Student: The target is a carbon-phosphorus lyase complex subunit from Erwiniaceae, possibly just one domain of it: MTLLACFNPLAGDGEDTRRRIRKAVNEPGVVVSLPAQPGWGDASAAATTLLMTLPQCETPVWLDSGLHSEALLNTLHLHTGASVSADKRVPFALLHTESDIAPDGFCHQLSAEKRTTLIIEVTALSGGLTLRLRGPSLRETRAVAPRLSETVLHYLRQRPQGMAQRVDMIFTCKEKMMALPSTTDVQVC

The starting design is a 65-residue minibinder: MSVKEERRKRMKALVEDMAKKVGFEDPDLLLESVMKKIKSKEDFEEARKLYKKRFSKLLEKKEKS

The two are predicted to dock like this:
Amino acid sequence: MTLLACFNPLAGDGEDTRRRIRKAVNEPGVVVSLPAQPGWGDASAAATTLLMTLPQCETPVWLDSGLHSEALLNTLHLHTGASVSADKRVPFALLHTESDIAPDGFCHQLSAEKRTTLIIEVTALSGGLTLRLRGPSLRETRAVAPRLSETVLHYLRQRPQGMAQRVDMIFTCKEKMMALPSTTDVQVC
Amino acid sequence: MSVKEERRKRMKALVEDMAKKVGFEDPDLLLESVMKKIKSKEDFEEARKLYKKRFSKLLEKKEKS
């Protein structure tokens, strides 16, 4: 494997971006800004940055039909080598703001320790229904209120009652993101 | 013209050909990102092979649409 076998435009220059993403994941509910750049097609700047940073060469991704454009698909492929999959058994999926797709459809065990990361576009990262977060990285509970669809809220409500497999979630709006890893317990208030 | 300038010119031609034949956003960003990672002749040839492969896949999809 050579230095250039898997090109990602942000990989070499994206250490600050990766650091910010890692911070958001390690501190569930904290809103971080990602470096400003235009979104591709109808995807937000933050969602675009995540897709340019997280998938590796030839990683399959699932894209919500509301985000399909020739420009987005070609740009993703040329920059990252990622491919768009029709199968929801993928490491990364992107859902648009008006999506009816239930997160449950992505609850697959990809391998012994791998889960799907759902990138969910939202209209705002505040002003929604309150979520109380608890988890291994949190000393105290944290309250956040991203504006989530009923479909996403329904998924979050049923997680404590016996979901054997969960997804990692990242909510995006404009250049900002907030993470909700599968290890974070959530109480919808 | 230096070796770096010649490599950039050749890679730019490839990127412009891709942009003309398939739609994608921000060809200049792609070119700059690729050129930052090329340190040697071997890097340059590998980058050209990689992007020609990705480009060919997009052309195949377009022809089947």
């Amino acid at each position: 494997m050579t230095l250039l076998a898997c090109f990602n435009p942000l990989a070499g220059d994206g250490e600050d971006t990766r650091r910010r993403i890692r911070k958001a994941v390690n501190e569930p509910g904290v809103v971080v800004s990602l470096p400003a750049q235009p979104g591709w097609g109808d995807a937000s700047a933050a969602a675009t940055t995540l897709l340019m940073t997280l998938p590796q060469c030839e990683t399959p991704v699932w894209l919500d039909s509301g985000l399909h454009s020739e420009a987005l698909l070609n740009t993703l492929h040329l920059h990252t080598g990622a491919s768009v999959s029709a199968d929801k058994r993928v490491p990364f999926a992107l859902l648009h703001t008006e999506s009816d797709i239930a997160p449950d459809g992505f609850c697959h065990q990809l391998s012994a320790e791998k889960r799907t990361t759902l990138i969910i576009e939202v209209t705002a990262l505040s002003g929604g229904l309150t979520l109380r977060l608890r988890g291994p990285s949190l000393r105290e509970t944290r309250a956040v209120a991203p504006r989530l669809s009923e479909t996403v809220l329904h998924y979050l409500r049923q997680r404590p009652q016996g979901m054997a497999q969960r997804v990692d979630m990242i909510f995006t709006c404009k250049e900002k993101m907030m993470a909700l890893p599968s290890t974070t317990d959530v109480q919808v208030c | 013209m230096s070796v770096k300038e010649e490599r950039r010119k050749r890679m730019k031609a490839l990127v412009e050909d891709m942009a003309k034949k398939v739609g994608f956003e921000d060809p200049d960003l792609l070119l700059e990102s690729v050129m930052k990672k090329i340190k040697s002749k071997e890097d340059f040839e590998e980058a050209r092979k990689l992007y020609k492969k990705r480009f060919s896949k997009l052309l195949e999809k377009k022809e089947k649409s």

Where do they meet?

Tutor: Binder helices 2 and 3 lie against a target loop carrying F7, P9 and D13, and a target helix carrying N74, T75, H77, L78 and H79. A binder loop holding F24 and E25 also meets that helix and reaches target W40 and G41. All structures and binding outcomes here are predictions, with no affinity measurements behind them.

Student: The first trial is K36T/Y51M, in helices 2 and 3. What happens?

Tutor: The pair is predicted to be very helpful and becomes the parent sequence, the design that further edits build on. Binder position 36 trades a salt bridge with target D13 for packing on G12, while M51 meets target F7 as the tyrosine did. Binder S33 gains contact with target F7 and binder R54 bonds to the backbone of target A5, though the binder loop loses some hydrogen bonds. Flexible methionine may let the helices settle better, but neither edit can be credited alone.

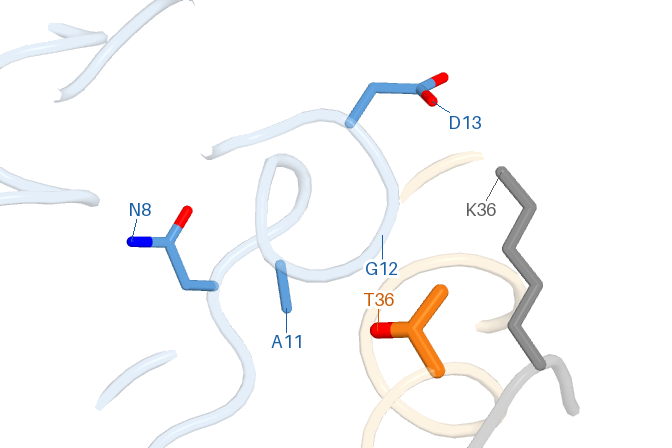
K36T near target G12 and D13, with the old side chain gray, the new one orange and target residues blue. Throughout, dashed lines are the polar contacts of just the one model drawn; the text goes by what most predictions agree on, which may be fewer bonds.

Student: What about M51L?

Tutor: It is predicted to be harmless, leaving things about level, and the parent sequence keeps M51. Leucine also rests against target F7, and binder E46 picks up target L4. Either nonaromatic, hydrophobic side chain seems to suit this spot.

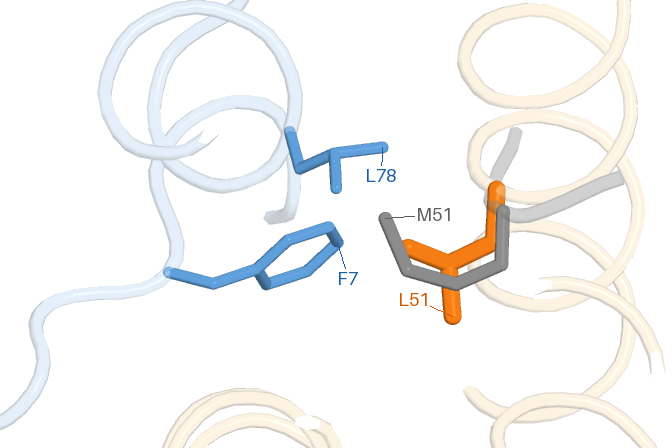
M51L beside target F7 and L78.

Student: And L50F/R54Y, both in helix 3?

Tutor: These edits are predicted to be very harmful. In the parent sequence, L50 packs against target A5 and F7, while R54 hydrogen-bonds to the target backbone at A5 and around L78. The variant has no reliable placement. Tyrosine cannot reproduce arginine's spread of hydrogen-bond donors, which may matter, though the bulkier F50 could also contribute.

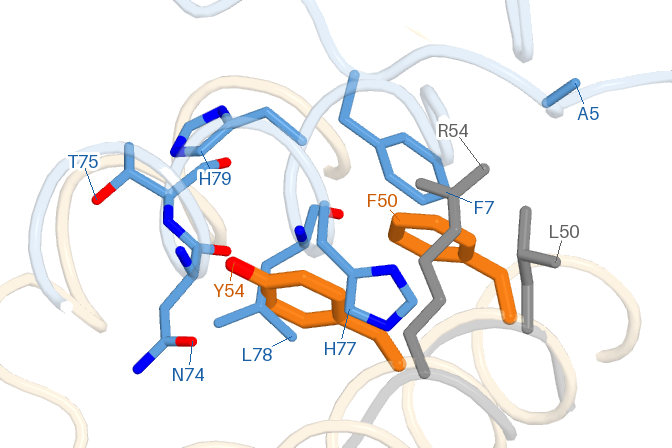
L50F/R54Y laid onto the parent sequence's pose, near target A5, F7, H77 and L78.

Student: How does L30Q in helix 2 fare?

Tutor: On its own it is predicted to be very harmful. Binder L30 lies against target L78 and H79, and with glutamine the binder cannot be placed with confidence. A polar amide probably fits poorly where leucine covers a hydrophobic patch.

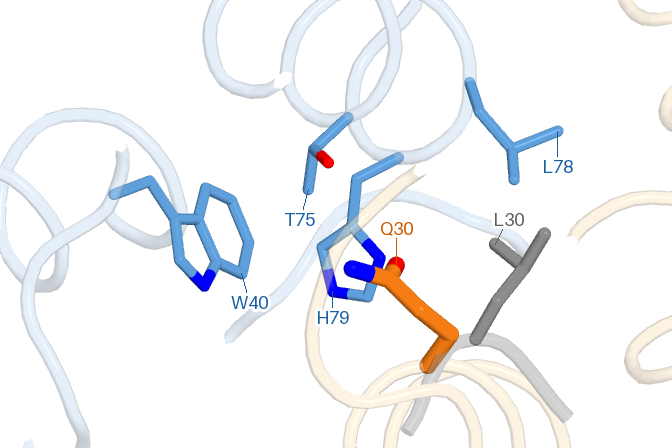
L30Q with target W40, T75, L78 and H79.

Student: What does M51F do?

Tutor: This edit is predicted to be harmful. F51 still touches target F7 and the binder loop gains contacts, but binder K37 loses its packing against target L4 and F7. A rigid ring may fit less well here than methionine or leucine, which would also agree with the result of the pair that removes Y51.

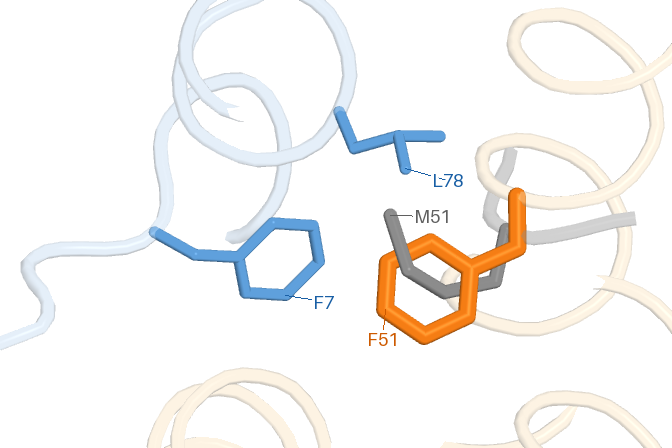
M51F next to target F7 and L78.

Student: Next comes T36K/L50I.

Tutor: Together they are predicted to be helpful, and both enter the parent sequence. Where T36 packs on target G12, the restored lysine hydrogen-bonds to the backbone of target N8 and L10, rather than pairing with D13 as at the start. Binder I50 keeps target F7 and exchanges A5 for L4. Lysine's reach, isoleucine's branched shape or both could explain the gain.

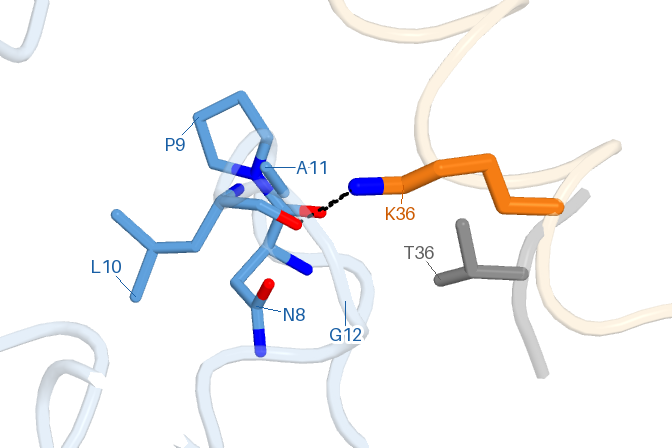
T36K along the target loop from N8 to G12.

Student: What about L29H/L58F, in helices 2 and 3?

Tutor: The combination is predicted to be very harmful. Binder L29 normally rests on target P9, and binder L58 fits against target N74, H77 and L78. No dependable pose emerges after the edits. Histidine adds polarity and phenylalanine adds bulk, and either might spoil a leucine's fit.

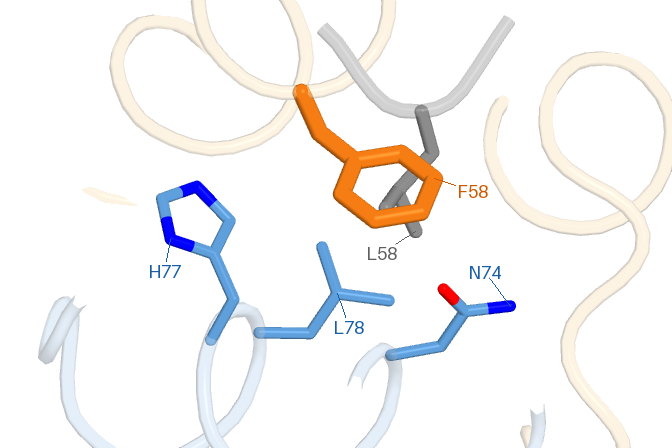
L58F beside target N74, H77 and L78.

Student: And V34I/I50R, in the same two helices?

Tutor: That pair is predicted to be harmful. Binder V34 and I50 both touch target F7, with I50 also reaching target L4, but neither replacement holds a steady contact. The binder shifts, and its L29 and S33 lose target P9 and F7 respectively. A charge on this hydrophobic patch is a plausible cause, although the larger I34 may play a part.

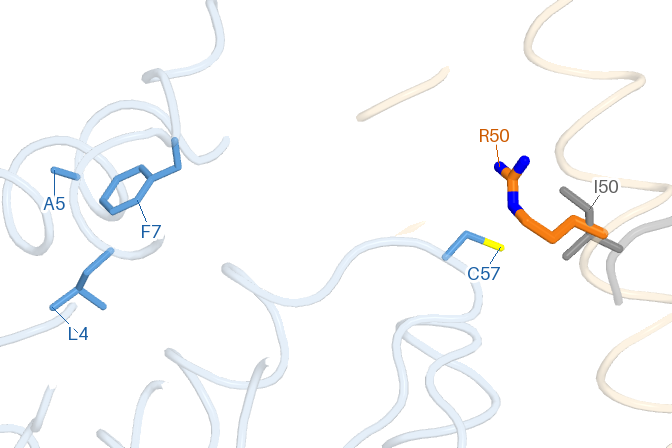
I50R near target L4, A5, F7 and C57.

Student: What happens with R54H?

Tutor: Histidine there is predicted to be very harmful. Binder R54 bonds to the backbone of target A5 and L78, forms a salt bridge with target E58, and lies along the end of the target helix. H54 only grazes target F7, H77 and L78, and binder K36 loses its backbone partners too. Shorter and mostly neutral, histidine apparently lacks the reach and charge to link these parts of the target.

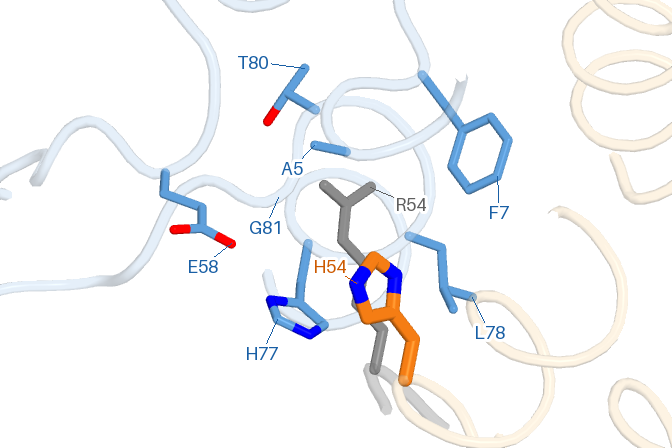
R54H among target A5, F7, E58, H77 and L78.

Student: How about F55Y in helix 3?

Tutor: It is predicted to be helpful, so Y55 joins the parent sequence. F55 packs against target L78, whereas tyrosine only brushes it, so the direct contact does not explain the gain. The effect may be indirect: binder M18 now reaches target L78, binder G23 bonds through its backbone to target N74, and binder E25 meets target W40.

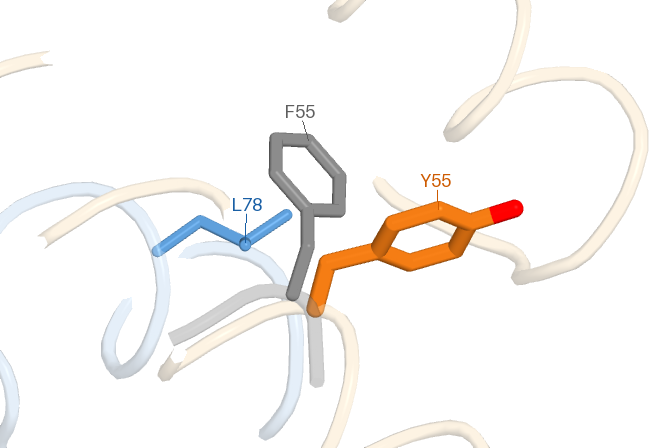
F55Y beside target L78.

Student: What comes of F24N/L30S, in the loop and helix 2?

Tutor: They are predicted to be very harmful. Binder F24 covers target N74, T75 and L78, while binder L30 covers target L78 and H79. With smaller, polar residues at both positions, the binder's placement becomes uncertain. Lost hydrophobic cover is a likely reason, in line with L30Q, but the share due to F24N is unknown.

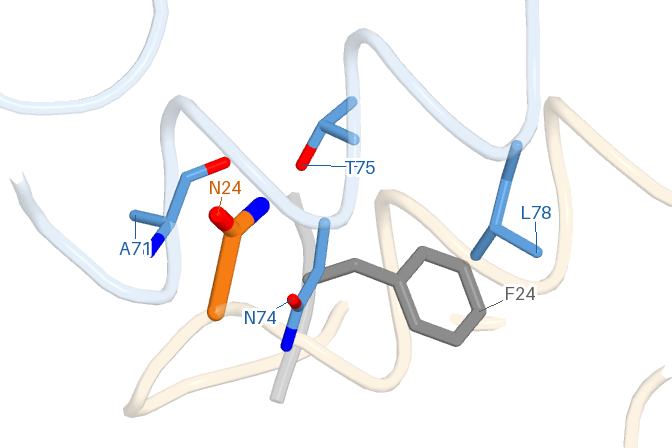
F24N laid onto the parent sequence's pose, near target A71, N74, T75 and L78.

Student: And K37F/L58I, in helices 2 and 3?

Tutor: This trial's edits are predicted to be very harmful. Binder I58 keeps leucine's partners, and F37 still packs against target L4 and F7, but lysine's salt bridge to target D13 is gone. Binder S33 and K36 lose contacts with the target's F7 loop, while new ones form around target W40 and H79. The missing charge may be responsible, though this pair cannot settle that.

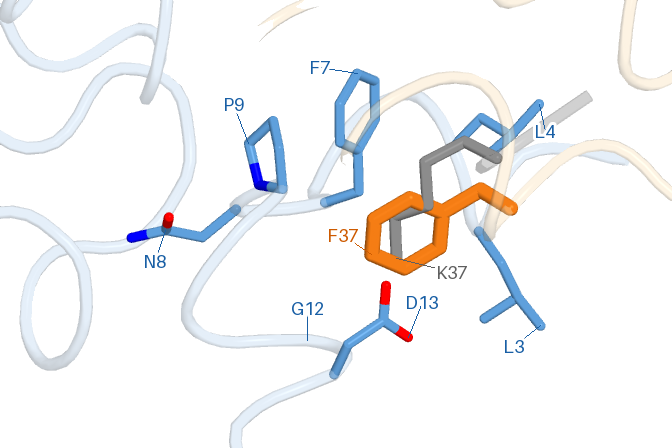
K37F near target L4, F7 and D13.

Student: What about K37Y alone?

Tutor: It too is predicted to be very harmful. Y37 lies against target L3 and F7, with no salt bridge to D13, and the other contacts rearrange much as they do with F37. Lysine seems to suit this position because its carbon chain packs while its charged tip pairs with aspartate. Both rings offer the packing without the charge.

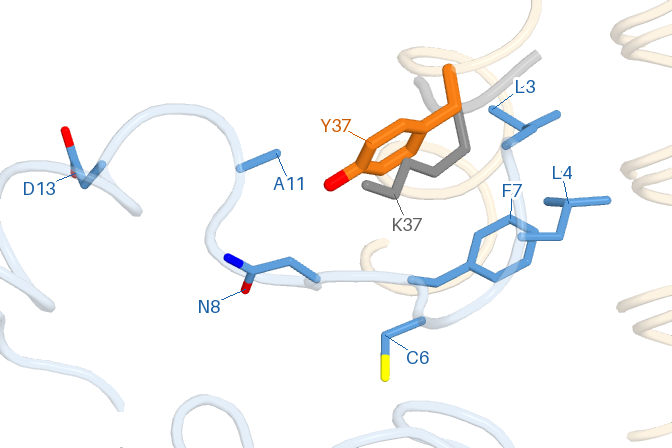
K37Y with target L3, L4, F7 and D13.

Student: How does E25F/K57T, in the loop and helix 3, turn out?

Tutor: The change is predicted to be very harmful. Binder E25 packs against target W40 and A71 and hydrogen-bonds with target G41 and T75, whereas binder K57 only skims target H77 and S83. The variant has no trustworthy pose. Phenylalanine cannot replace the side-chain bond to the G41 backbone, making E25F the likelier cause, though it is not isolated.

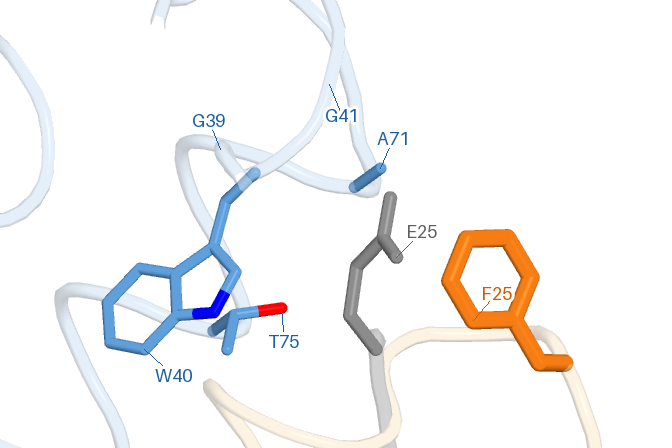
E25F laid onto the parent sequence's pose, near target W40, G41, A71 and T75.

Student: And the neighbouring loop edits F24Y/E25K?

Tutor: Jointly they are predicted to be very harmful. Binder Y24 keeps phenylalanine's packing and adds a hydrogen bond to target T75, but K25 holds none of glutamate's contacts. Binder M18 and M51 also come away from target L78. Lysine's side chain cannot accept a hydrogen bond from the backbone as glutamate can, which may outweigh the new bond, although tyrosine could carry its own cost.

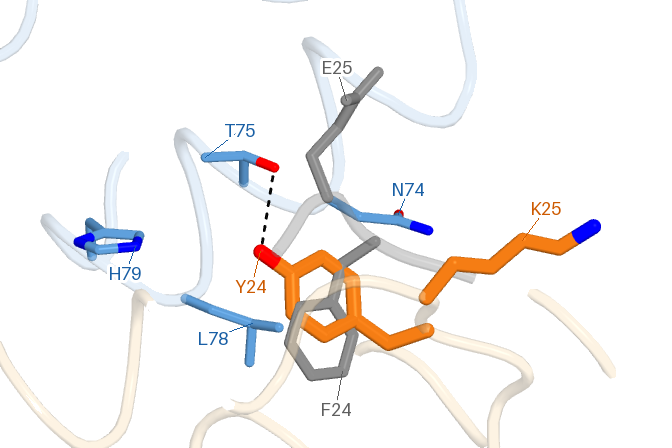
F24Y/E25K with the old binder laid onto the new pose, near target N74, T75, L78 and H79.

Student: What does D43E in helix 3 do?

Tutor: Although it keeps the charge, it is predicted to be harmful. Both side chains touch target L4, but binder K37 loses its salt bridge to target D13, and binder M51 loses target L78. The extra methylene may nudge the helices, though the local contact shows no clear cause.

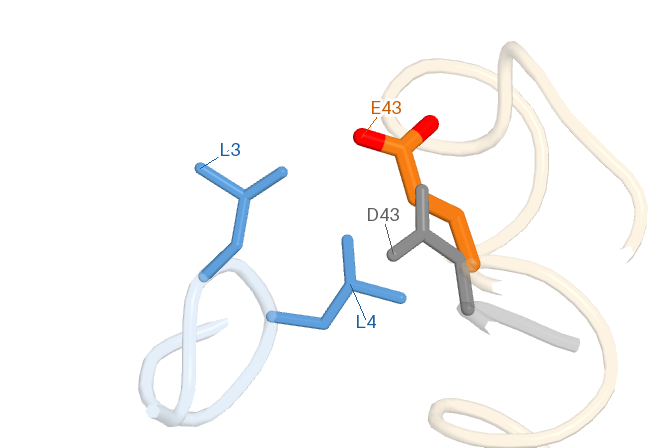
D43E beside target L3 and L4.

Student: Which design comes out best overall?

Tutor: The one carrying L50I/Y51M/F55Y, with position 36 back at lysine. It is predicted to be far better than the start, and its interface is modelled with confidence: MSVKEERRKRMKALVEDMAKKVGFEDPDLLLESVMKKIKSKEDFEEARKIMKKRYSKLLEKKEKS

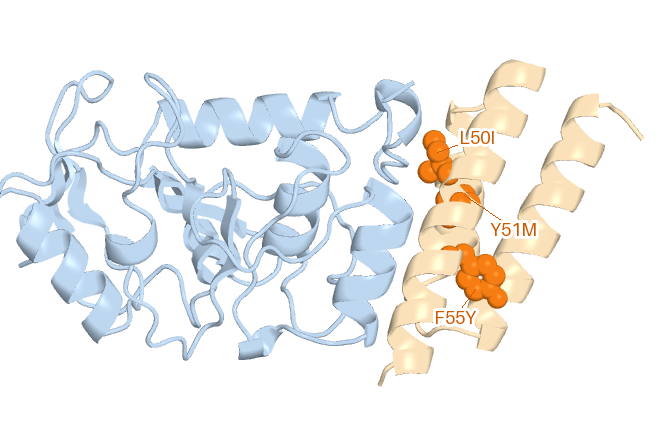
The whole final complex, with the target pale blue, the binder pale orange and side chains that differ from the start as orange spheres.

Student: So what does this target want from a binder?

Tutor: The predictions favor hydrophobic cover over target F7 and L78. Binder V34 and I50 serve the first, F24, L30 and L58 the second, and M51 touches both. Methionine or leucine is preferred to phenylalanine at binder position 51, and tyrosine to phenylalanine at 55.

Around that core, they favor long, charged binder side chains that both pack and make polar contacts: R54 for the target backbone and E58, K37 for target F7 and D13, and probably E25 for target W40 and G41. Binder K36 adds bonds to the target loop's backbone.

Single edits argue against glutamine at binder position 30, tyrosine at 37, histidine at 54 and glutamate at 43. Paired edits suggest, less firmly, avoiding a charge at 50, a small polar residue at 24 and the loss of glutamate at 25.